Substitutions in a minibinder against a CENP-V/GFA domain protein

The target is a CENP-V/GFA domain-containing protein from Pseudomonadota, and the sequence shown may be just one domain of it. Its site combines helices bearing aromatic, aliphatic and charged side chains with loops containing glycine, proline and basic residues.

Target sequence: MIANTSLPLRGACECGACTFEVHASPKARFRCHCQICQAFNNKPFADVVAVRAKDVLLKNAGNISFAKYRPPPNFNRGVCRTCGKPVVEVAGVGSFKVMFIPASNFELPDRLPPVRVDIFYHRRVQDMHDSLPKYSGYFASELAVGKLIMAGL

The starting design, a helical minibinder of 94 residues: GLTFDDRDMIVTFLAMPIETIAFKKGVDPDEYAKEVIKKYFENGGIKYLLKLLDEVLELVLNSPDMSEEEKKEFKKEFEEYKKKLEKILKKLKQ

Co-folded model of the target and the binder:
């Protein structure tokens, strides 16, 4: 059963200083097990929702510090200047930019779509015991995410 | 003709070199993307994409931030996907 979701979906960084609104229903959600995602999120993996950047309103955006890390992947990763915790990540170019937002940053995470895939699974620090597709390797992982995002169009 | 899976692969693997190479050159990735798209159509499509991917591989192999094991794994997978793109290129020439 697919639940109706009232828009916008709202959320914030852990301390509440950086808030956001999402004005479209997210369709893509995945877990990334890469070492950069583990370090950036201070978790065994990143559980993120993907949305078009044009559908995200960042409030208090001046309090978000963005930095790019080593490629690949080369995401522009945003942390709250107040608490140091993740807010959003930005990838892509031109009018088709995508934001990745930690599922835990949403006020009502039960309104989010289910996780669809695990990527960079060869770097996992813990096994996932569900039946979701699991992709290992850089190219296979990039294809899985790209296909997931494109299917949401 | 191209399948949807073939087109997804081409689009995905054009995006990767755009972001990676623009970062290493210190240029605006939106402006670099325009250049890449233009050159893709001018220089044989997938043939040009393969050239960009060779540049990405060189950047990966020379990265101080990746372990030798990571570089070896990336190179092995790169060769696998290079063959897949070469197969697509052959379909377009027929």
């Amino acid at each position: 059963m697919i639940a109706n979701t009232s828009l916008p979906l709202r959320g914030a960084c852990e301390c509440g200083a950086c808030t956001f609104e999402v004005h479209a229903s997210p369709k893509a959600r995945f877990r990334c097990h890469c070492q950069i995602c583990q370090a950036f999120n201070n978790k065994p993996f990143a559980d993120v929702v993907a949305v078009r950047a044009k559908d995200v309103l960042l409030k208090n955006a001046g309090n978000i510090s963005f930095a790019k890390y080593r490629p690949p992947p080369n995401f522009n990763r945003g942390v709250c200047r107040t608490c140091g915790k993740p807010v959003v990540e930005v990838a892509g170019v031109g009018s088709f930019k995508v934001m990745f937002i930690p599922a835990s940053n949403f006020e009502l995470p039960d309104r989010l779509p289910p996780v669809r895939v695990d990527i960079f699974y060869h770097r996992r620090v813990q096994d996932m015991h569900d039946s979701l597709p699991k992709y290992s390797g850089y190219f296979a992982s990039e294809l899985a995410v790209g296909k997931l995002i494109m299917a949401g169009l | 003709g191209l399948t949807f899976d073939d087109r997804d692969m081409i689009v995905t693997f054009l995006a990767m070199p755009i972001e990676t190479i623009a970062f290493k050159k210190g240029v605006d990735p939106d402006e670099y993307a325009k250049e890449v798209i233009k050159k893709y159509f001018e220089n044989g499509g997938i043939k040009y994409l393969l050239k960009l991917l060779d540049e990405v591989l060189e950047l990966v192999l020379n990265s101080p931030d990746m372990s030798e094991e990571e570089k070896k794994e990336f190179k092995k997978e790169f060769e696998e996907y290079k063959k897949k793109l070469e197969k697509i290129l052959k379909k377009l020439k027929q």

Every structure and every change in binding described here comes from computation, not measurement. Each trial alters the best design so far and is compared with it.

Trial 1 makes T12->D in the binder's first helix, where threonine rests against the target's E142 and L143. What verdict describes the predicted consequence for binding?

Result: Decline. The aspartate sits close to the target's E142, and repulsion between their negative charges is the likely cause.

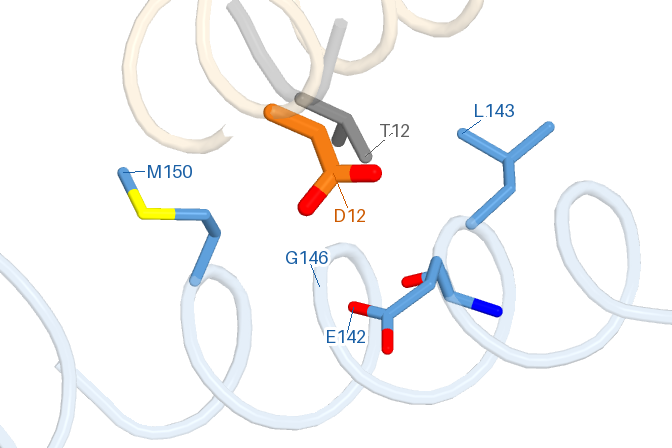
T12->D, with the old side chain gray, the new one orange, and target residues E142, L143, G146 and M150 blue. In every panel, a dashed line is a polar contact in that particular model; only those that persist from model to model count as bonds in the text.

Trial 2 makes F13->I in the first helix, where the ring lies against the target's F139 and L143. Would this variant be expected to bind better or worse?

Result: Worse. Isoleucine keeps no steady contact with the target. Though hydrophobic, it probably lacks the ring's reach.

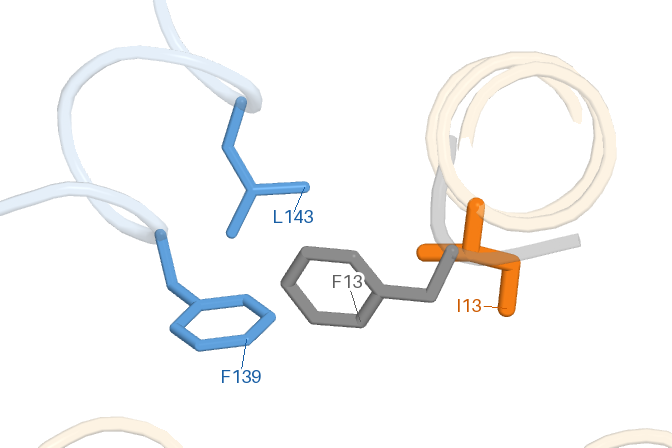
F13->I beside target residues F139 and L143.

Trial 3 makes E77->L in the fourth helix. The glutamate fits against the target's G137, Y138 and F139 and hydrogen-bonds to the backbone of Y138, F139 and A140. What is the effect on predicted affinity?

Result: It falls sharply, and the binder can no longer be placed reliably on the target. A carboxylate suits the exposed backbone amides at the start of a helix, so leucine, whose side chain cannot hydrogen-bond, probably removes an anchor.

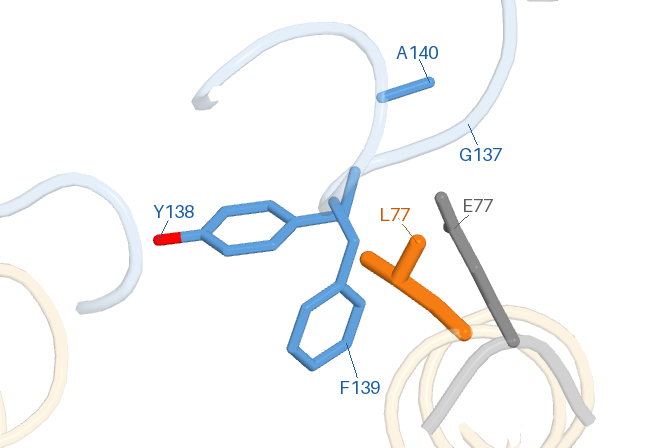
E77->L, laid onto the earlier design's pose, with target residues G137, Y138, F139 and A140.

Trial 4 makes M66->Q/Y81->F. The binder's M66, in a loop, touches target R70, while its Y81, in the fourth helix, touches target F139 and L143. What happens to modelled binding?

Result: Decline. Glutamine stays against target R70 and adds a hydrogen bond to the backbone of P71, but phenylalanine retains only F139. Looser packing may outweigh the new bond, though neither substitution is tested alone.

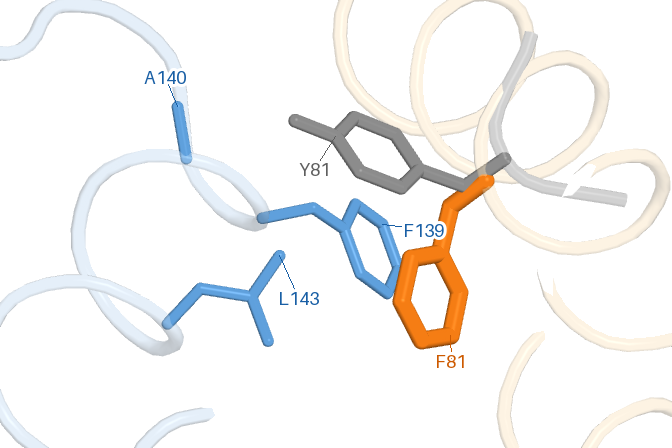
Y81->F beside target residues F139, A140 and L143.

Trial 5 makes T12->I/F23->I in the first helix. The threonine meets the target's E142 and L143, and the phenylalanine its K68, P71 and N74. Is predicted binding better or worse?

Result: Worse. Binder I12 touches target L143, G146 and M150, while binder I23 keeps only K68. The salt bridge from binder D5 to target K147 also disappears. These losses may explain the decline, which could stem from either substitution.

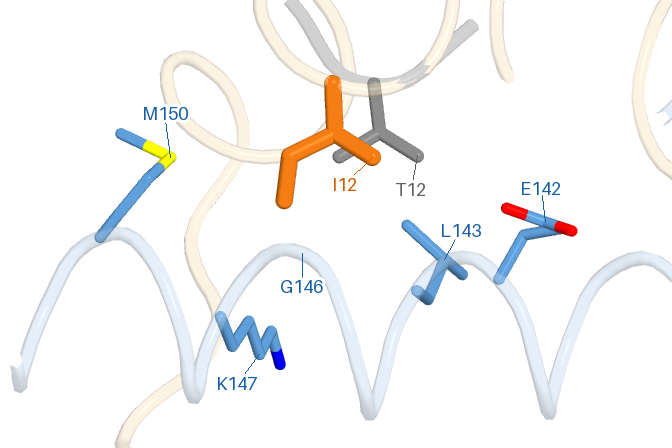
T12->I among target residues E142, L143, G146, K147 and M150.

Trial 6 makes F23->D, replacing that same ring beside the target's K68, P71 and N74. How does computed affinity respond?

Result: It increases. Aspartate forms a salt bridge with target K68 and a hydrogen bond with N74, suggesting that this polar loop prefers a complementary charge to a hydrophobic group. This variant becomes the best design so far.

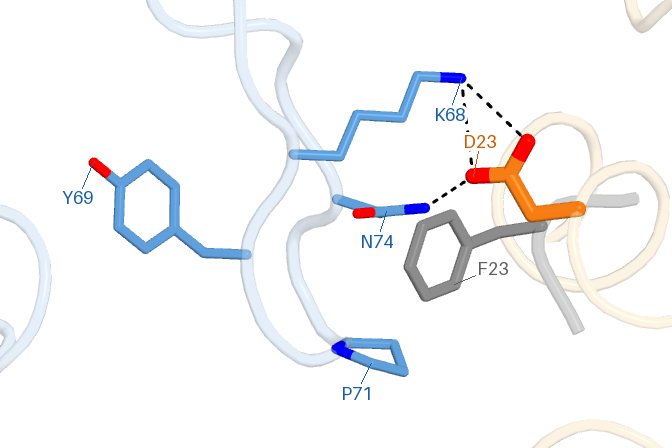
F23->D beside target residues K68, Y69, P71 and N74.

Trial 7 makes E19->M in the first helix. The glutamate lies against the target's A91 and G92 and hydrogen-bonds to the G92 backbone. Which word sums up the predicted change in binding?

Result: None. Methionine touches the same residues without the hydrogen bond, so that bond seems to contribute little on balance. The binder keeps E19.

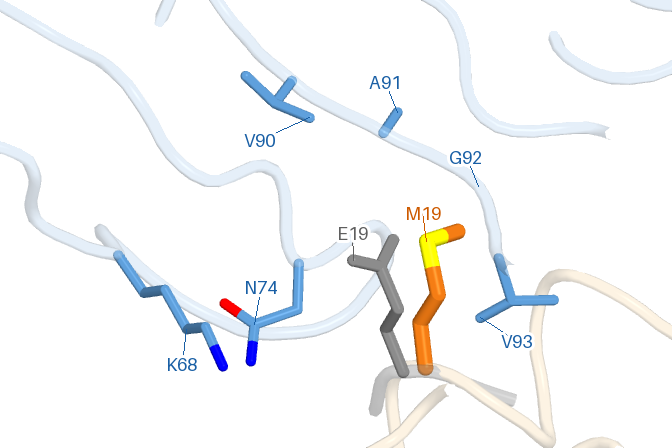
E19->M near target residues K68, N74, A91, G92 and V93.

Trial 8 makes E73->R/E77->F in the fourth helix. Binder E73 forms a salt bridge with target R123, and binder E77 bonds to the target backbone from Y138 to A140. Should we expect better or worse binding?

Result: Far worse, with no dependable model of the complex. Arginine would face a like charge, and phenylalanine cannot supply the backbone bonds. The latter fits trial 3, but the two effects cannot be separated here.

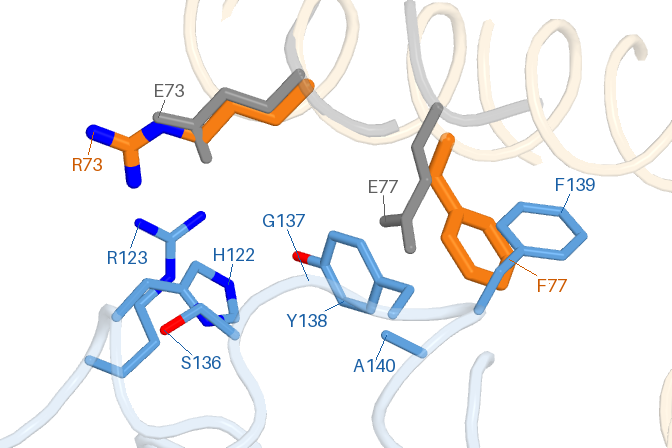
E73->R/E77->F, laid onto the earlier design's pose, with target residues H122, R123 and S136 through A140.

Trial 9 makes I18->W in the first helix, where isoleucine leans on the target's V93. What does this do to predicted affinity?

Result: It drops steeply, and the binder's placement becomes uncertain. Tryptophan may be too bulky for the space beside this target loop, although there are no reliable contacts to confirm it.

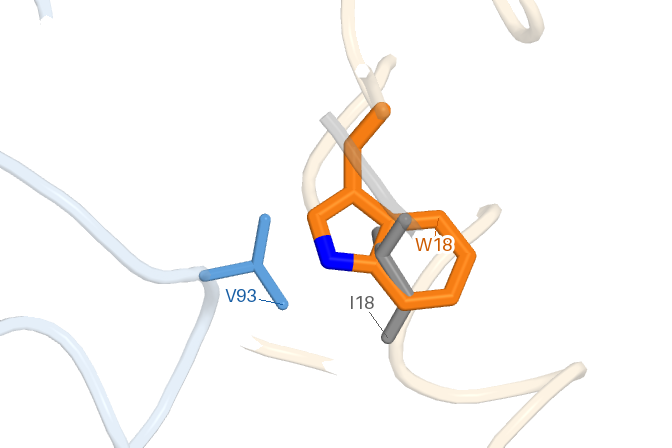
I18->W beside target residue V93.

Trial 10 makes D30->W in the second helix, where aspartate hydrogen-bonds to the backbone of the target's G94. Briefly, what is the consequence for modelled binding?

Result: A large decline. Tryptophan finds no lasting target contact, and binder D8 and V11 lose touch with target M150. A small polar group probably suits this exposed backbone better than a large ring does.

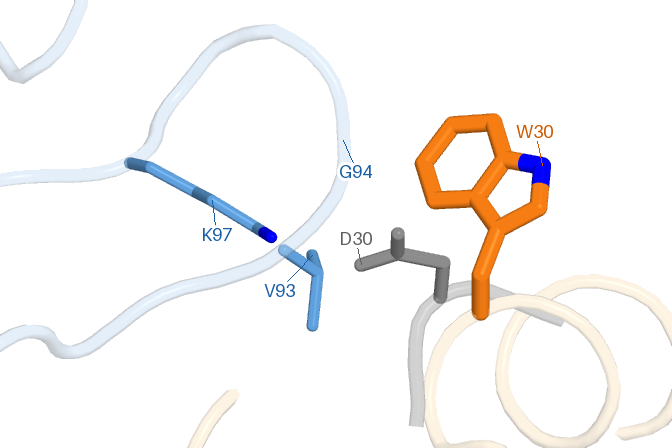
D30->W near target residues V93, G94 and K97.

Trial 11 makes D8->V/A15->I in the first helix. The aspartate sits against the target's K147 and M150, while the alanine has no consistent target contact. Would the pair be predicted to bind better or worse?

Result: Better. Valine meets target G146, K147 and M150, and isoleucine reaches target F96. Binder F4 also settles against target K147, M150 and A151. Broader hydrophobic contact is the likely reason, though neither substitution can be credited alone. Both are carried forward with F23->D.

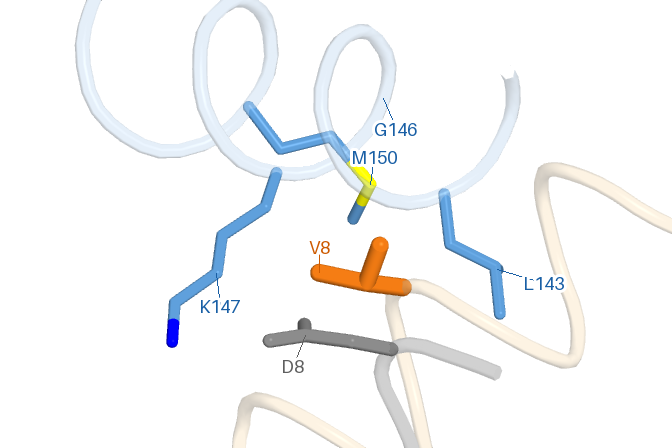
D8->V among target residues L143, G146, K147 and M150.

Trial 12 makes D30->Y. In the best design so far, this aspartate has a salt bridge to target K97 as well as its bond to the G94 backbone. How is computed affinity affected?

Result: It decreases. Tyrosine only grazes target G94, and binder I18 and A33 lose contact with target V93. As with tryptophan, a ring appears unable to replace the aspartate's polar interactions.

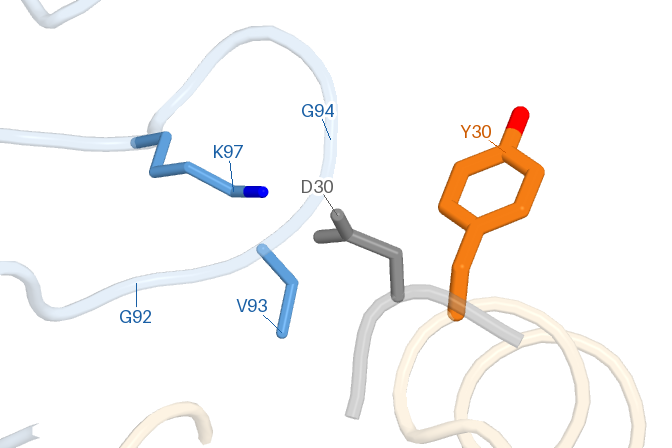
D30->Y near target residues G92, V93, G94 and K97.

Trial 13 makes F78->E in the fourth helix, where phenylalanine touches the target's F139. What verdict captures the predicted effect on binding?

Result: Improvement. Glutamate still touches target F139 and no other contacts change, so the contacts do not explain the gain. The substitution joins the best design so far.

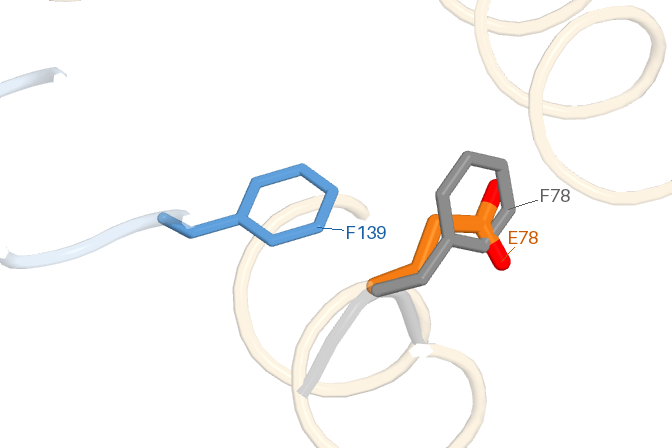
F78->E beside target residue F139.

Trial 14 makes E19->L in the first helix, where glutamate still hydrogen-bonds to the backbone of target G92. Is the variant expected to bind better or worse?

Result: Neither; about the same. Leucine rests on target G92, and binder D23 adds packing against target K68. As with methionine, nonpolar contact seems an even trade for the hydrogen bond. The binder again keeps E19.

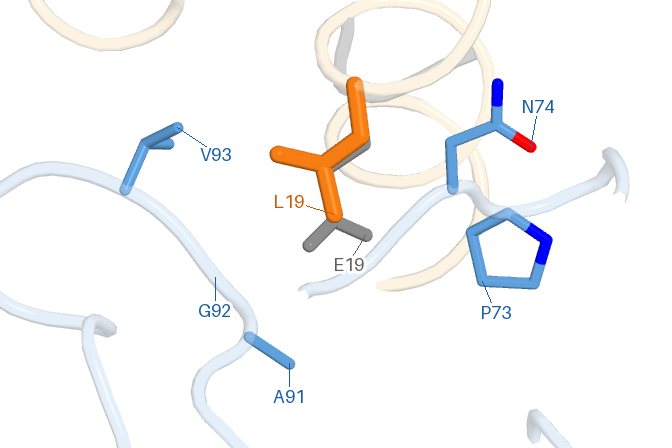
E19->L near target residues P73, N74, A91, G92 and V93.

Trial 15 makes M16->F/E77->N. The methionine, in the first helix, lies against target Y138 and F139, and the glutamate, in the fourth, bonds to the target backbone from Y138 to A140. What happens to predicted affinity?

Result: It decreases greatly. Phenylalanine touches target P72 and F139 but not Y138. Asparagine keeps the backbone bonds to target Y138 and F139 but loses that to A140, along with the packing against G137 and Y138. A shorter, neutral side chain is plausibly a weaker anchor, in line with the other replacements of binder E77, but M16->F may share the cost.

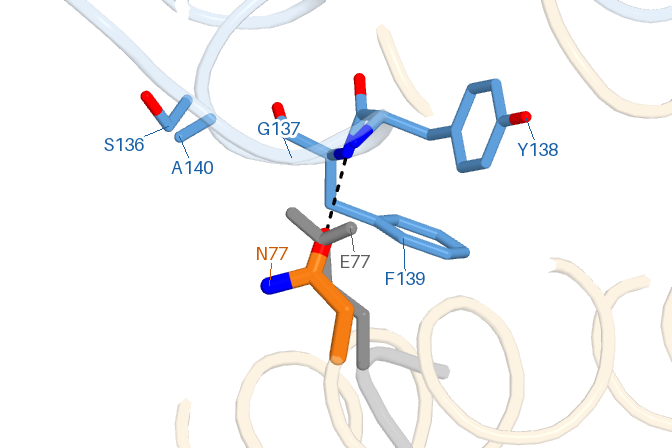
E77->N beside target residues S136, G137, Y138, F139 and A140.

Trial 16 makes F74->N in the fourth helix, where the ring nestles against the target's Y138 and F139. How does modelled binding change?

Result: Decline. Asparagine merely brushes those target rings, and binder M16 loses contact with both. A small polar residue probably leaves this hydrophobic cluster underfilled, and the binder keeps F74.

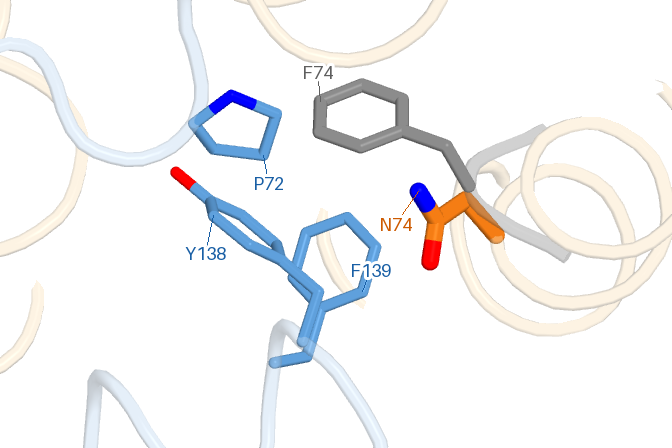
F74->N beside target residues P72, Y138 and F139.

The best design overall comes from trial 13 and carries D8->V/A15->I/F23->D/F78->E. It is predicted to bind far better than the starting design, and its interface is modelled with confidence.

Final sequence: GLTFDDRVMIVTFLIMPIETIADKKGVDPDEYAKEVIKKYFENGGIKYLLKLLDEVLELVLNSPDMSEEEKKEFKKEEEEYKKKLEKILKKLKQ

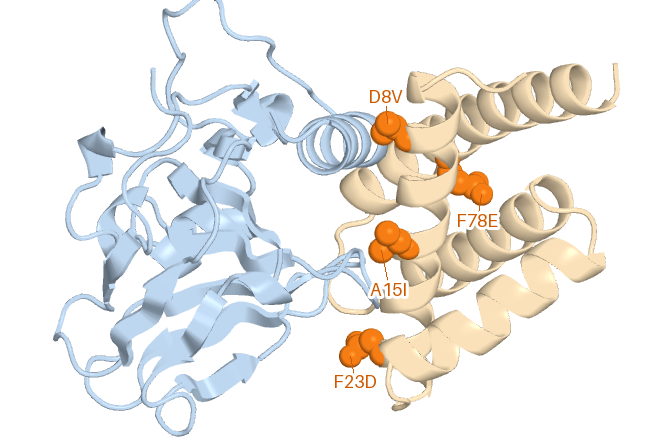
The whole final complex, with the target pale blue, the binder pale orange, and side chains that differ from the start as orange spheres.

The predictions favor a binder that holds the target backbone from Y138 to A140 with a glutamate at position 77; every variant replacing it fares far worse. Around that anchor, they favor large hydrophobic side chains against the target's Y138, F139 and L143, notably binder F13 and F74. Binder M16 and Y81 belong to the same patch, though they are changed only in pairs. Binder position 78 is an exception, doing better as glutamate for reasons the contacts leave open.

Along the binder's first helix, the predictions favor V8 and I15 together, facing target M150 and F96 respectively, with threonine retained at 12. At the target's loops they favor aspartates, binder D23 for target K68 and binder D30 for target G94 and K97. Binder position 19 accepts glutamate, methionine or leucine about equally. The binder changes they discourage are a negative charge at 12 beside target E142, bulky rings at 18 or 30, smaller side chains at 13 or 74, and loss of the carboxylate at 77.